Client: The target is a Transposase IS200-like domain-containing protein from Bacillales: MARQRRRWHPDRFHHVIMRGNNRRNIYQHPADFSAFFRSLSYAYSKHPFSIVAYCVMSNHYHLLIRSPEVPLGKVMSYMNRYFSDYYRRKYEYTGFLYESRYYSDMITNSKGLLTVSRYIHRNPIETTIPMVSRMEQYAYSSFYYYKTAAPSPYPFLDLELLPASLPMKEQQTKHDYCLYCEEEKTKLTVENE

The starting design is a 63-residue minibinder: SEEELKERLAKQLFRLVNAVVAREPGALDKIRELQRKHPRIIQEIKEENPHLAVIIQWGIDNE

Folding the sequences together gives this model.
């Protein structure tokens, strides 16, 4: 289990979950989220990588990421060092911000890529207390860029692979991908249970 | 119907898995209770959504 989770393949996407230590809400203010995205840009400048889905929560984040040049752990190390320096300076914090062992799972096929991306993008509406009523309303999720026409400011964000991975050739637009993520099988009668 | 129950249980399981990731107290115990009450349906949901099973095991390993 642990060995497979740390396995890296340059051509595969990995689902990464990184958590703050002791349930710490390490992303508290808009500036903290901005610093997180700057940490991604910093790591990208060292070794380009590709992200197809992300969601940054207050005490953890999800990435669906492929690192073709270096092992994923190096990308994570650059990101964590950058953000930790920011956090320590801003909050005068001296402890470790993140758990030493992050979750990593290699994705081996298009079905897995789609299902994990849907899970990541639905996070803001599927917390115990939903953060927003619609997925695109959460500013720190990549879903916003799939749903809207807004240009991505991030060179590492690939918005084309997931729609192209949908099983029906005539249904491979960003709109089709968003419908896949938004699909709700629960009816009103089930909600009353 | 069984299909309606499975959809409800899937929604519950997704929320509980997110609670495990966020380290909300009692999340794993609630997943264990759900599995005890509906073992076949929960297994089907996990087979259809393997990432949930992997995250649950990760939560157990870090409990």
């Amino acid at each position: 289990m642990a060995r497979q989770r740390r396995r890296w393949h340059p051509d595969r996407f990995h689902h990464v979950i990184m958590r703050g230590n002791n349930r710490r809400n390490i992303y508290q203010h808009p500036a903290d989220f901005s610093a997180f995205f700057r940490s991604l840009s910093y790591a990208y400048s060292k070794h380009p990588f590709s992200i197809v889905a992300y969601c940054v929560m207050s005490n953890h984040y999800h990435l669906l990421i492929r690192s073709p040049e270096v092992p994923l752990g190096k990308v994570m190390s650059y990101m964590n060092r950058y953000f930790s320096d920011y956090y320590r300076r801003k909050y005068e914090y001296t402890g470790f911000l993140y758990e030493s062992r992050y979750y990593s799972d290699m994705i081996t096929n298009s079905k897995g890529l789609l299902t994990v991306s849907r899970y990541i993008h639905r996070n803001p509406i599927e917390t115990t207390i939903p953060m927003v009523s619609r997925m695109e309303q959460y500013a720190y999720s990549s879903f916003y860029y799939y749903k809207t026409a807004a240009p991505s400011p991030y060179p590492f964000l690939d918005l084309e692979l997931l729609p192209a991975s949908l099983p029906m050739k005539e249904q491979q637009t960003k709109h089709d991908y968003c419908l896949y993520c938004e699909e709700e099988k629960t009816k009103l009668t089930v909600e009353n249970e | 119907s069984e299909e309606e129950l499975k959809e409800r249980l899937a929604k519950q399981l997704f929320r509980l898995v997110n609670a495990v990731v966020a380290r909300e107290p009692g999340a794993l115990d609630k997943i264990r209770e759900l599995q005890r009450k509906h073992p076949r349906i929960i297994q089907e949901i996990k087979e259809e959504n393997p990432h949930l099973a992997v995250i649950i095991q990760w939560g157990i390993d870090n409990e």

Where do they meet?

Consultant: Binder helices 1 and 4 cover target I17 and Y103, on strands, and target Y119, on a helix. Around them lie target loops, including residues 184 to 190. All structures and outcomes here are computed rather than measured. Each variant is made from the best design so far, the template.

Client: True or false: the E7->Q, Q57->M variant would outperform the starting design in binding.

Consultant: True, it is predicted to outperform it by far, and becomes the template. In helix 1, E7 rests against target K185, whereas Q7 has no lasting contact. Position 57 has none before or after, so the contacts don't explain the gain.

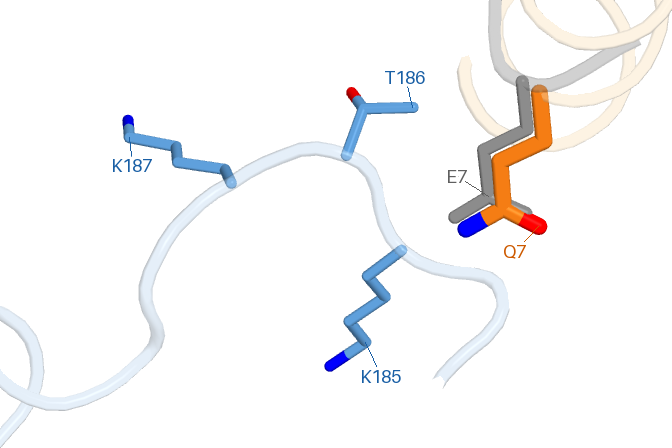
E7->Q near target K185, T186 and K187, with the old side chain gray, the new one orange and target residues blue. In every panel, a dashed line is a polar contact in that particular model; the description keeps to bonds found in a majority of the models.

Client: Is the F14->R, N18->R variant a weaker or stronger partner?

Consultant: Far weaker, the prediction suggests. In helix 1, F14 lies against target E126 and T186, while R14 sits near the like charge of target R118. R18 trades N18's hydrogen bonds for one to the target Y119 backbone and a salt bridge with target E126. The binder shifts, and its W58 leaves target I17.

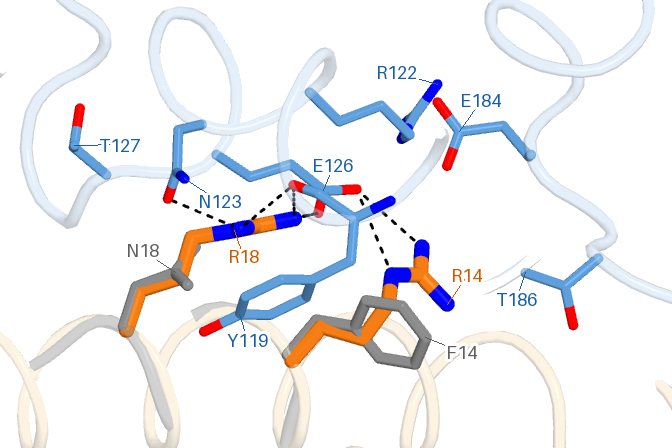
F14->R and N18->R among target Y119, N123, E126 and T186.

Client: Will K11->R with A19->G let the binder engage more strongly?

Consultant: No, about as strongly in the model, so the template stays. R11 forms a salt bridge with target E184, which K11 only grazes in this template, and G19 loses alanine's faint touch on target T128.

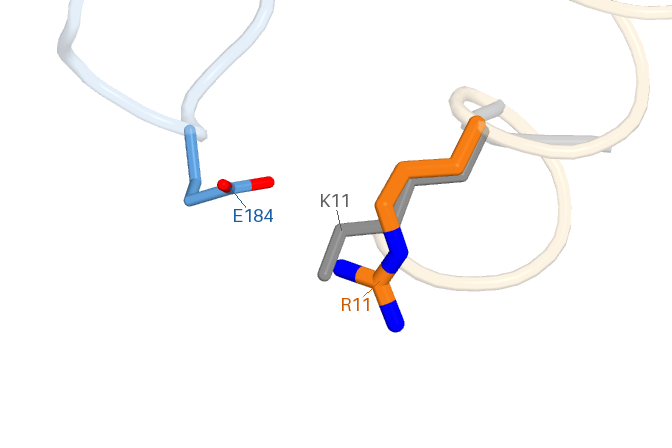
K11->R beside target E184.

Client: Does the binder bind better with K11->R and V21->W?

Consultant: No, far worse, by prediction. V21 fits against target I17 and H60, its backbone bonding to target R19. W21 lies on target I17, R19 and Y103 without that bond, and binder N18 loses its hold on target Y119 and E126. R11 again pairs with target E184 and is tolerated in the previous variant, so tryptophan's bulk is the likelier cause.

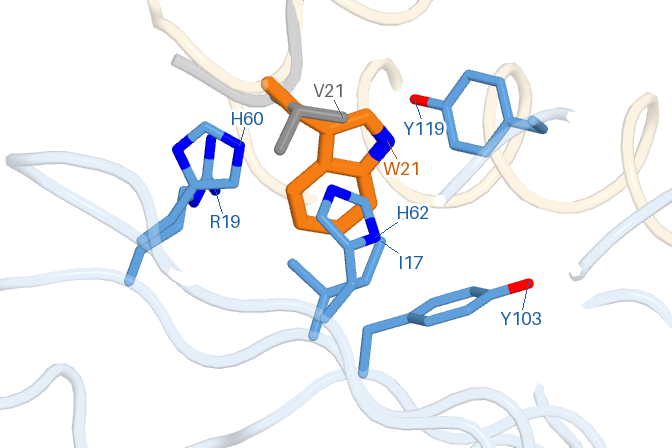
V21->W among target I17, R19, H60 and Y103.

Client: If E48->V and V54->S were the only differences from the template, would binding remain the same?

Consultant: No, it is predicted to increase, and both edits carry forward. In helix 3, E48 has no stable partner, but V48 nestles against target residues 187 to 190. In helix 4, S54 keeps valine's contact with target Y103 and adds a hydrogen bond. Binder Q7 also gains contacts with target K185, T186 and L188.

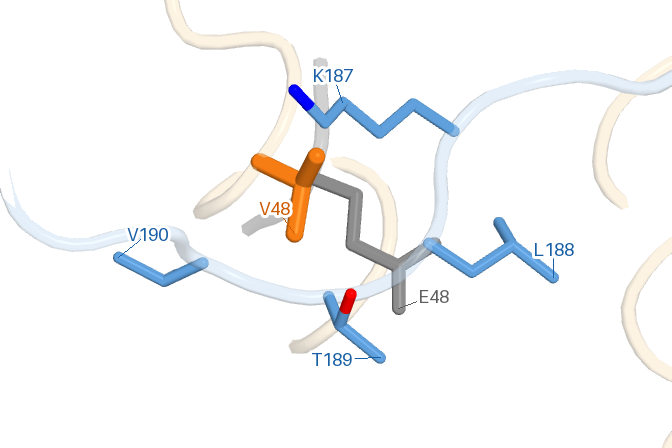
E48->V beside target K187, L188, T189 and V190.

Client: True or false: the E24->N, S54->V variant would outperform the template.

Consultant: False, it is expected to underperform. Loop residue E24 hydrogen-bonds to target T128, which N24 hardly reaches. V54 still touches target Y103 but lacks serine's bonding hydroxyl. Either lost bond could matter.

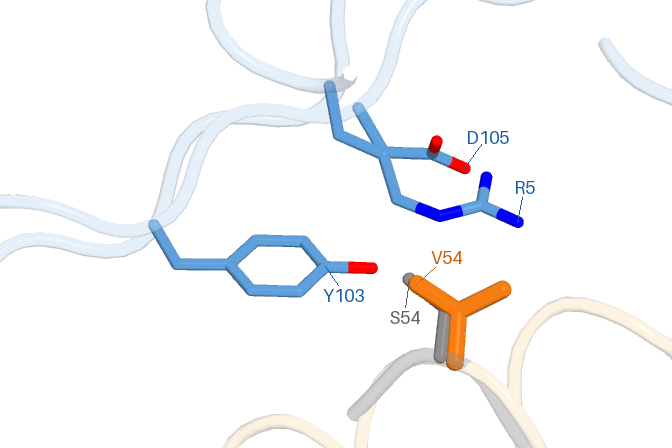
S54->V near target Y103 and D105.

Client: Is the N18->G, I45->A variant a weaker or stronger partner?

Consultant: Weaker, it appears from the model. Glycine gives up N18's hydrogen bonds to target Y119 and the target E126 backbone, and may also loosen the helix. A45 loses isoleucine's light touch on target L188, and binder Q7 lets go of target K185 and T186.

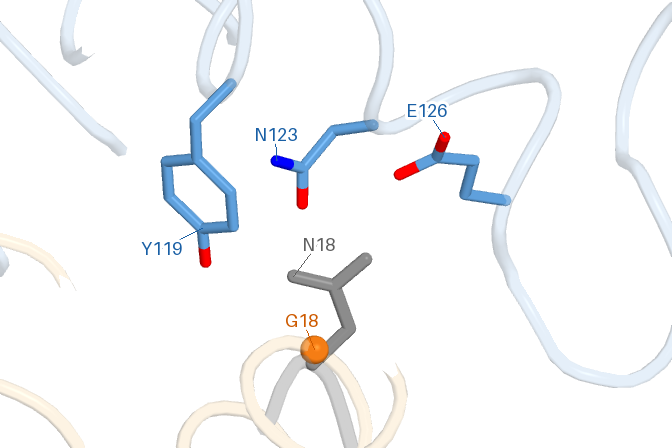
N18->G near target Y119, N123 and E126.

Client: Will Q7->Y with R15->D let the binder engage more strongly?

Consultant: No, far less strongly, as computed. Y7 leans on target E184 and K185 but loses Q7's contact with target L188 and its bond to the target T186 backbone. R15 skims target E126 and T127; D15 skims only the glutamate, which may repel it.

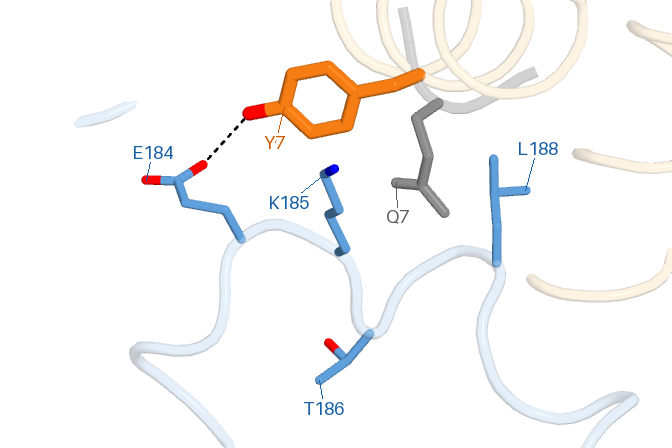
Q7->Y beside target E184, K185, T186 and L188.

Client: Does the binder bind better with V21->A and E24->A?

Consultant: No, predicted binding is worse. A21 retains target I17 but loses target H60 and the backbone bond to target R19. A24 cannot make glutamate's bond to target T128. Taken with the tryptophan variant, this suggests position 21 suits a medium side chain, though neither variant isolates it.

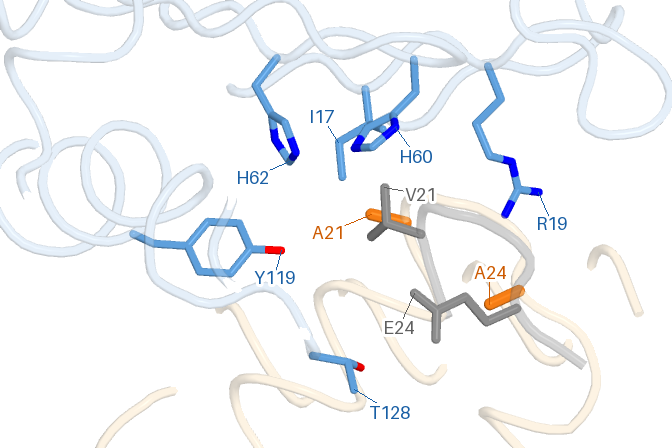
V21->A and E24->A with target I17, R19, H60 and T128.

Client: If F14->D and N49->E were the only differences, would binding remain the same?

Consultant: Yes, modelled binding stays about level, and neither edit is kept. D14 exchanges phenylalanine's packing against target Y119 and T186 for a salt bridge with target K185. In a binder loop, E49 pairs with that same lysine, replacing N49's glancing contacts. The new pairs may offset the lost packing.

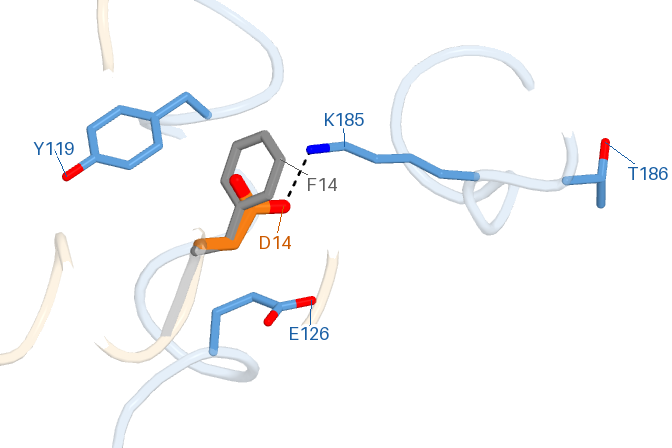
F14->D near target Y119, K185 and T186.

Client: True or false: the H51->N, W58->E variant would outperform the template.

Consultant: False, it is predicted to fall far short. In helix 4, H51 lies against target V116 and Y119, and W58 spans target I17, R19 and Y103. In the variant the binder shifts: N51 bonds to target H15, and E58 holds only target Y103. Losing both rings plausibly unseats this helix.

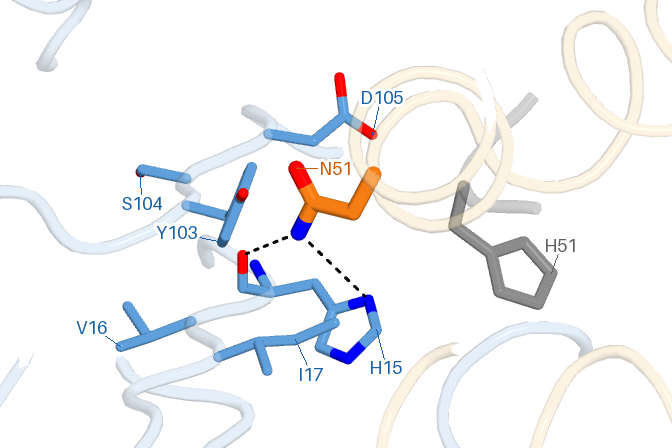
H51->N near target H15, I17, Y103 and S104, with the old binder laid onto the new pose.

Client: Is the R23->H, D61->H variant a weaker or stronger partner?

Consultant: Much weaker, by prediction. Binder R23, in a loop, forms a salt bridge with target E99 and a backbone hydrogen bond to target R23. H23 loses both while still touching target R19 and R23, and binder V21 comes off target I17. Position 61 makes no lasting contact either way, but an indirect effect is possible.

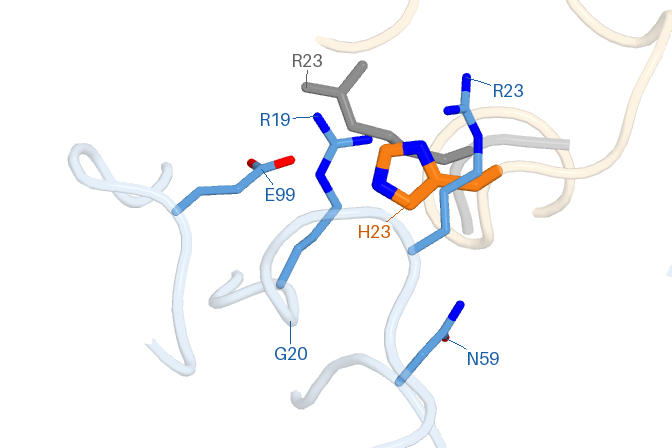
Binder R23->H among target R19, R23 and E99.

Client: Will F14->T with N49->L let the binder engage more strongly?

Consultant: Yes, more strongly in the model, and this becomes the template. The smaller T14 keeps target Y119 but releases target T186. L49 settles against that threonine, which N49 only brushes, so the two may share phenylalanine's former job. Binder A10 also meets target L188, and binder K11 pairs with target E184.

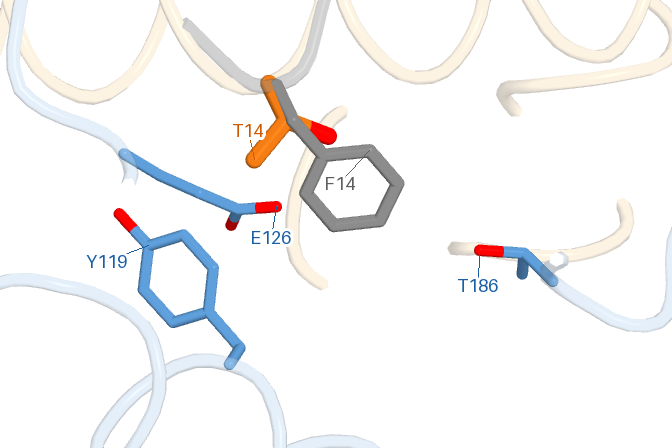
F14->T near target Y119, E126 and T186.

Client: Does the binder bind better with R15->V and A22->I?

Consultant: No, about the same, as computed. V15 stays against target E126 but drops R15's hydrogen bonds to the backbone of target I125 and T127. I22 replaces A22's backbone bond to target N59 with packing against target N59 and H60, perhaps compensating.

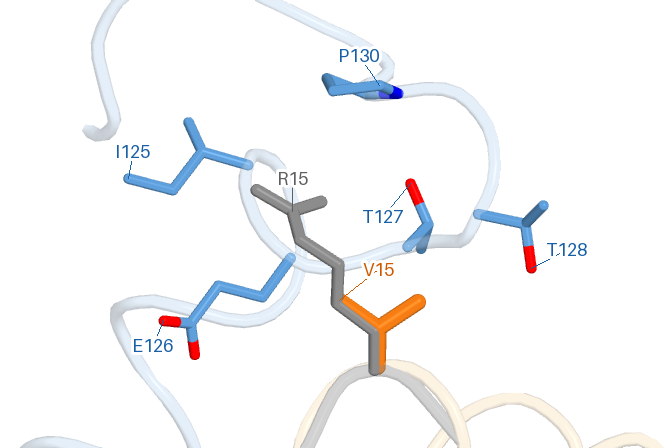
R15->V beside target I125, E126 and T127.

Client: If E24->S and P25->E were the only differences, would binding remain the same?

Consultant: Yes, it is expected to stay about the same. The loop loses E24's bond to target T128 and P25's slight contact with target R23, and neither replacement finds a partner. That bond therefore looks dispensable, pointing toward S54->V and V21->A in the earlier variants that change E24.

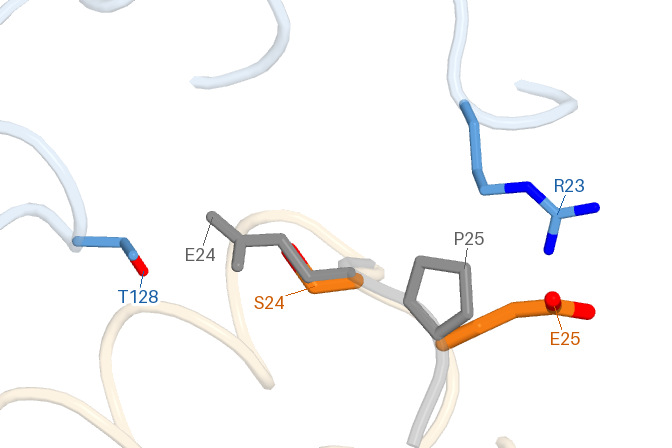
E24->S and P25->E near target R23 and T128.

Client: True or false: the A19->I, R23->M variant would outperform the template.

Consultant: False, it is predicted to underperform. I19, like alanine, hardly reaches target T128. M23 preserves arginine's packing and backbone bond and adds target N59, but cannot form the salt bridge with target E99. Binder R15 also loses contact with target E126 and its bond to target T127.

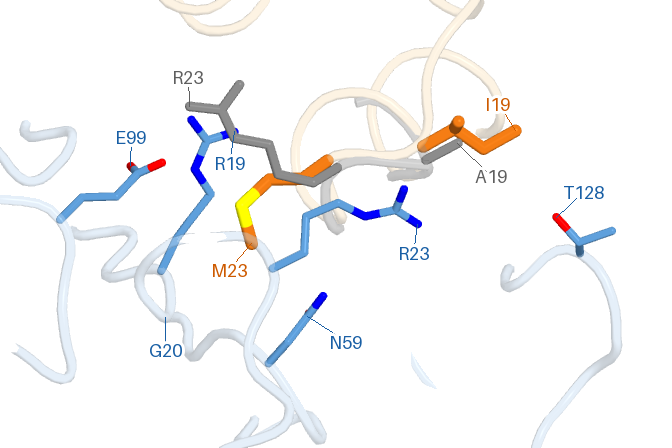
Binder A19->I and R23->M among target R19, R23, N59, E99 and T128.

Client: Is the R15->K, S54->D variant a weaker or stronger partner?

Consultant: Apparently neither, in the model. K15 rests on target E126 without arginine's bonds to the target backbone. D54 still touches target Y103, but loses serine's hydrogen bond and sits near the like charge of target D105. The contacts don't explain why this costs so little.

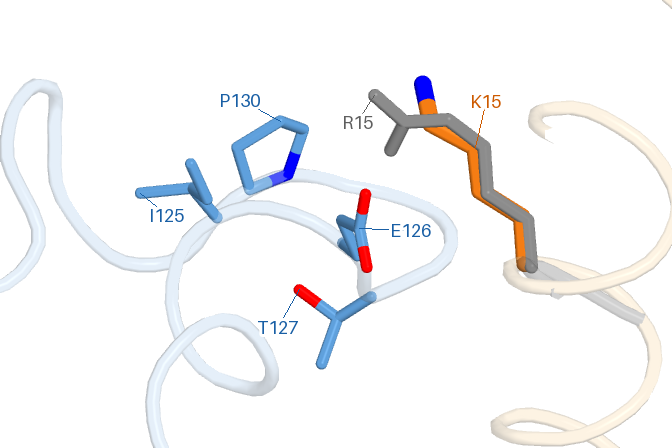
R15->K beside target I125, E126 and T127.

Client: Will N18->R with R23->G let the binder engage more strongly?

Consultant: No, about as strongly, by prediction, so the template stays. R18 replaces N18's bonds with hydrogen bonds to target N123 and the target Y119 backbone, plus a salt bridge with target E126. G23 keeps only the backbone bond to target R23. Gains may balance losses, and R18's tolerance here casts suspicion on R14 in their earlier pairing.

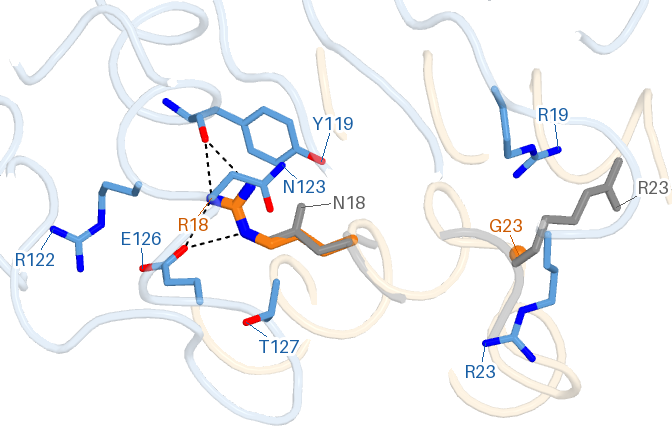
Binder N18->R and R23->G with target R19, R23, Y119, N123 and E126.

Client: Which design comes out best overall?

Consultant: The one carrying E7->Q, F14->T, E48->V, N49->L, V54->S and Q57->M: SEEELKQRLAKQLTRLVNAVVAREPGALDKIRELQRKHPRIIQEIKEVLPHLASIIMWGIDNE

Its interface is confidently modelled, and it is predicted to bind far better than the start.

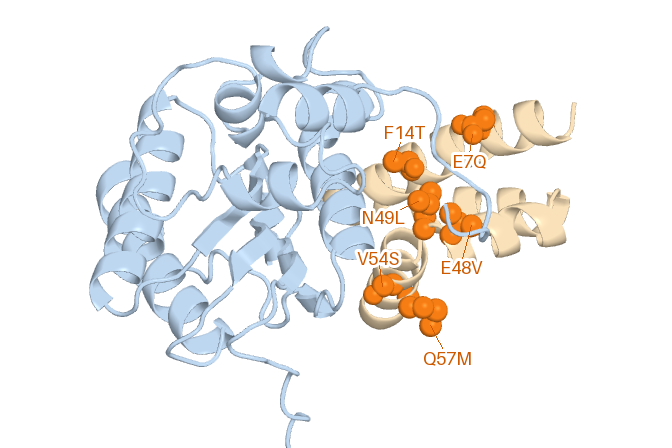
The whole final complex, with the target pale blue, the binder pale orange and side chains that differ from the start as orange spheres.

Client: What does this target want from a binder?

Consultant: The predictions favor a largely nonpolar core over target I17, Y103 and Y119: a valine-sized residue at 21, rings at 51 and 58, and L52 and I55, which no variant changes. Beside it they favor a hydrogen-bonding side chain at 18 and a small polar one at 54. Toward the target loop at 184 to 190, they favor Q7 and the aliphatic V48 and L49, with T14 alongside. Since the edits come in pairs, these individual preferences are inferences.

Binder positions 11, 15 and 24 tolerate some substitutions. At 23, arginine is the safer choice: the histidine and methionine variants fall behind, although glycine paired with R18 ties, so the salt bridge seems not to be essential. The predictions argue against tryptophan or alanine at 21, glycine at 18, arginine at 14, Y7 together with D15, and removing both rings from positions 51 and 58.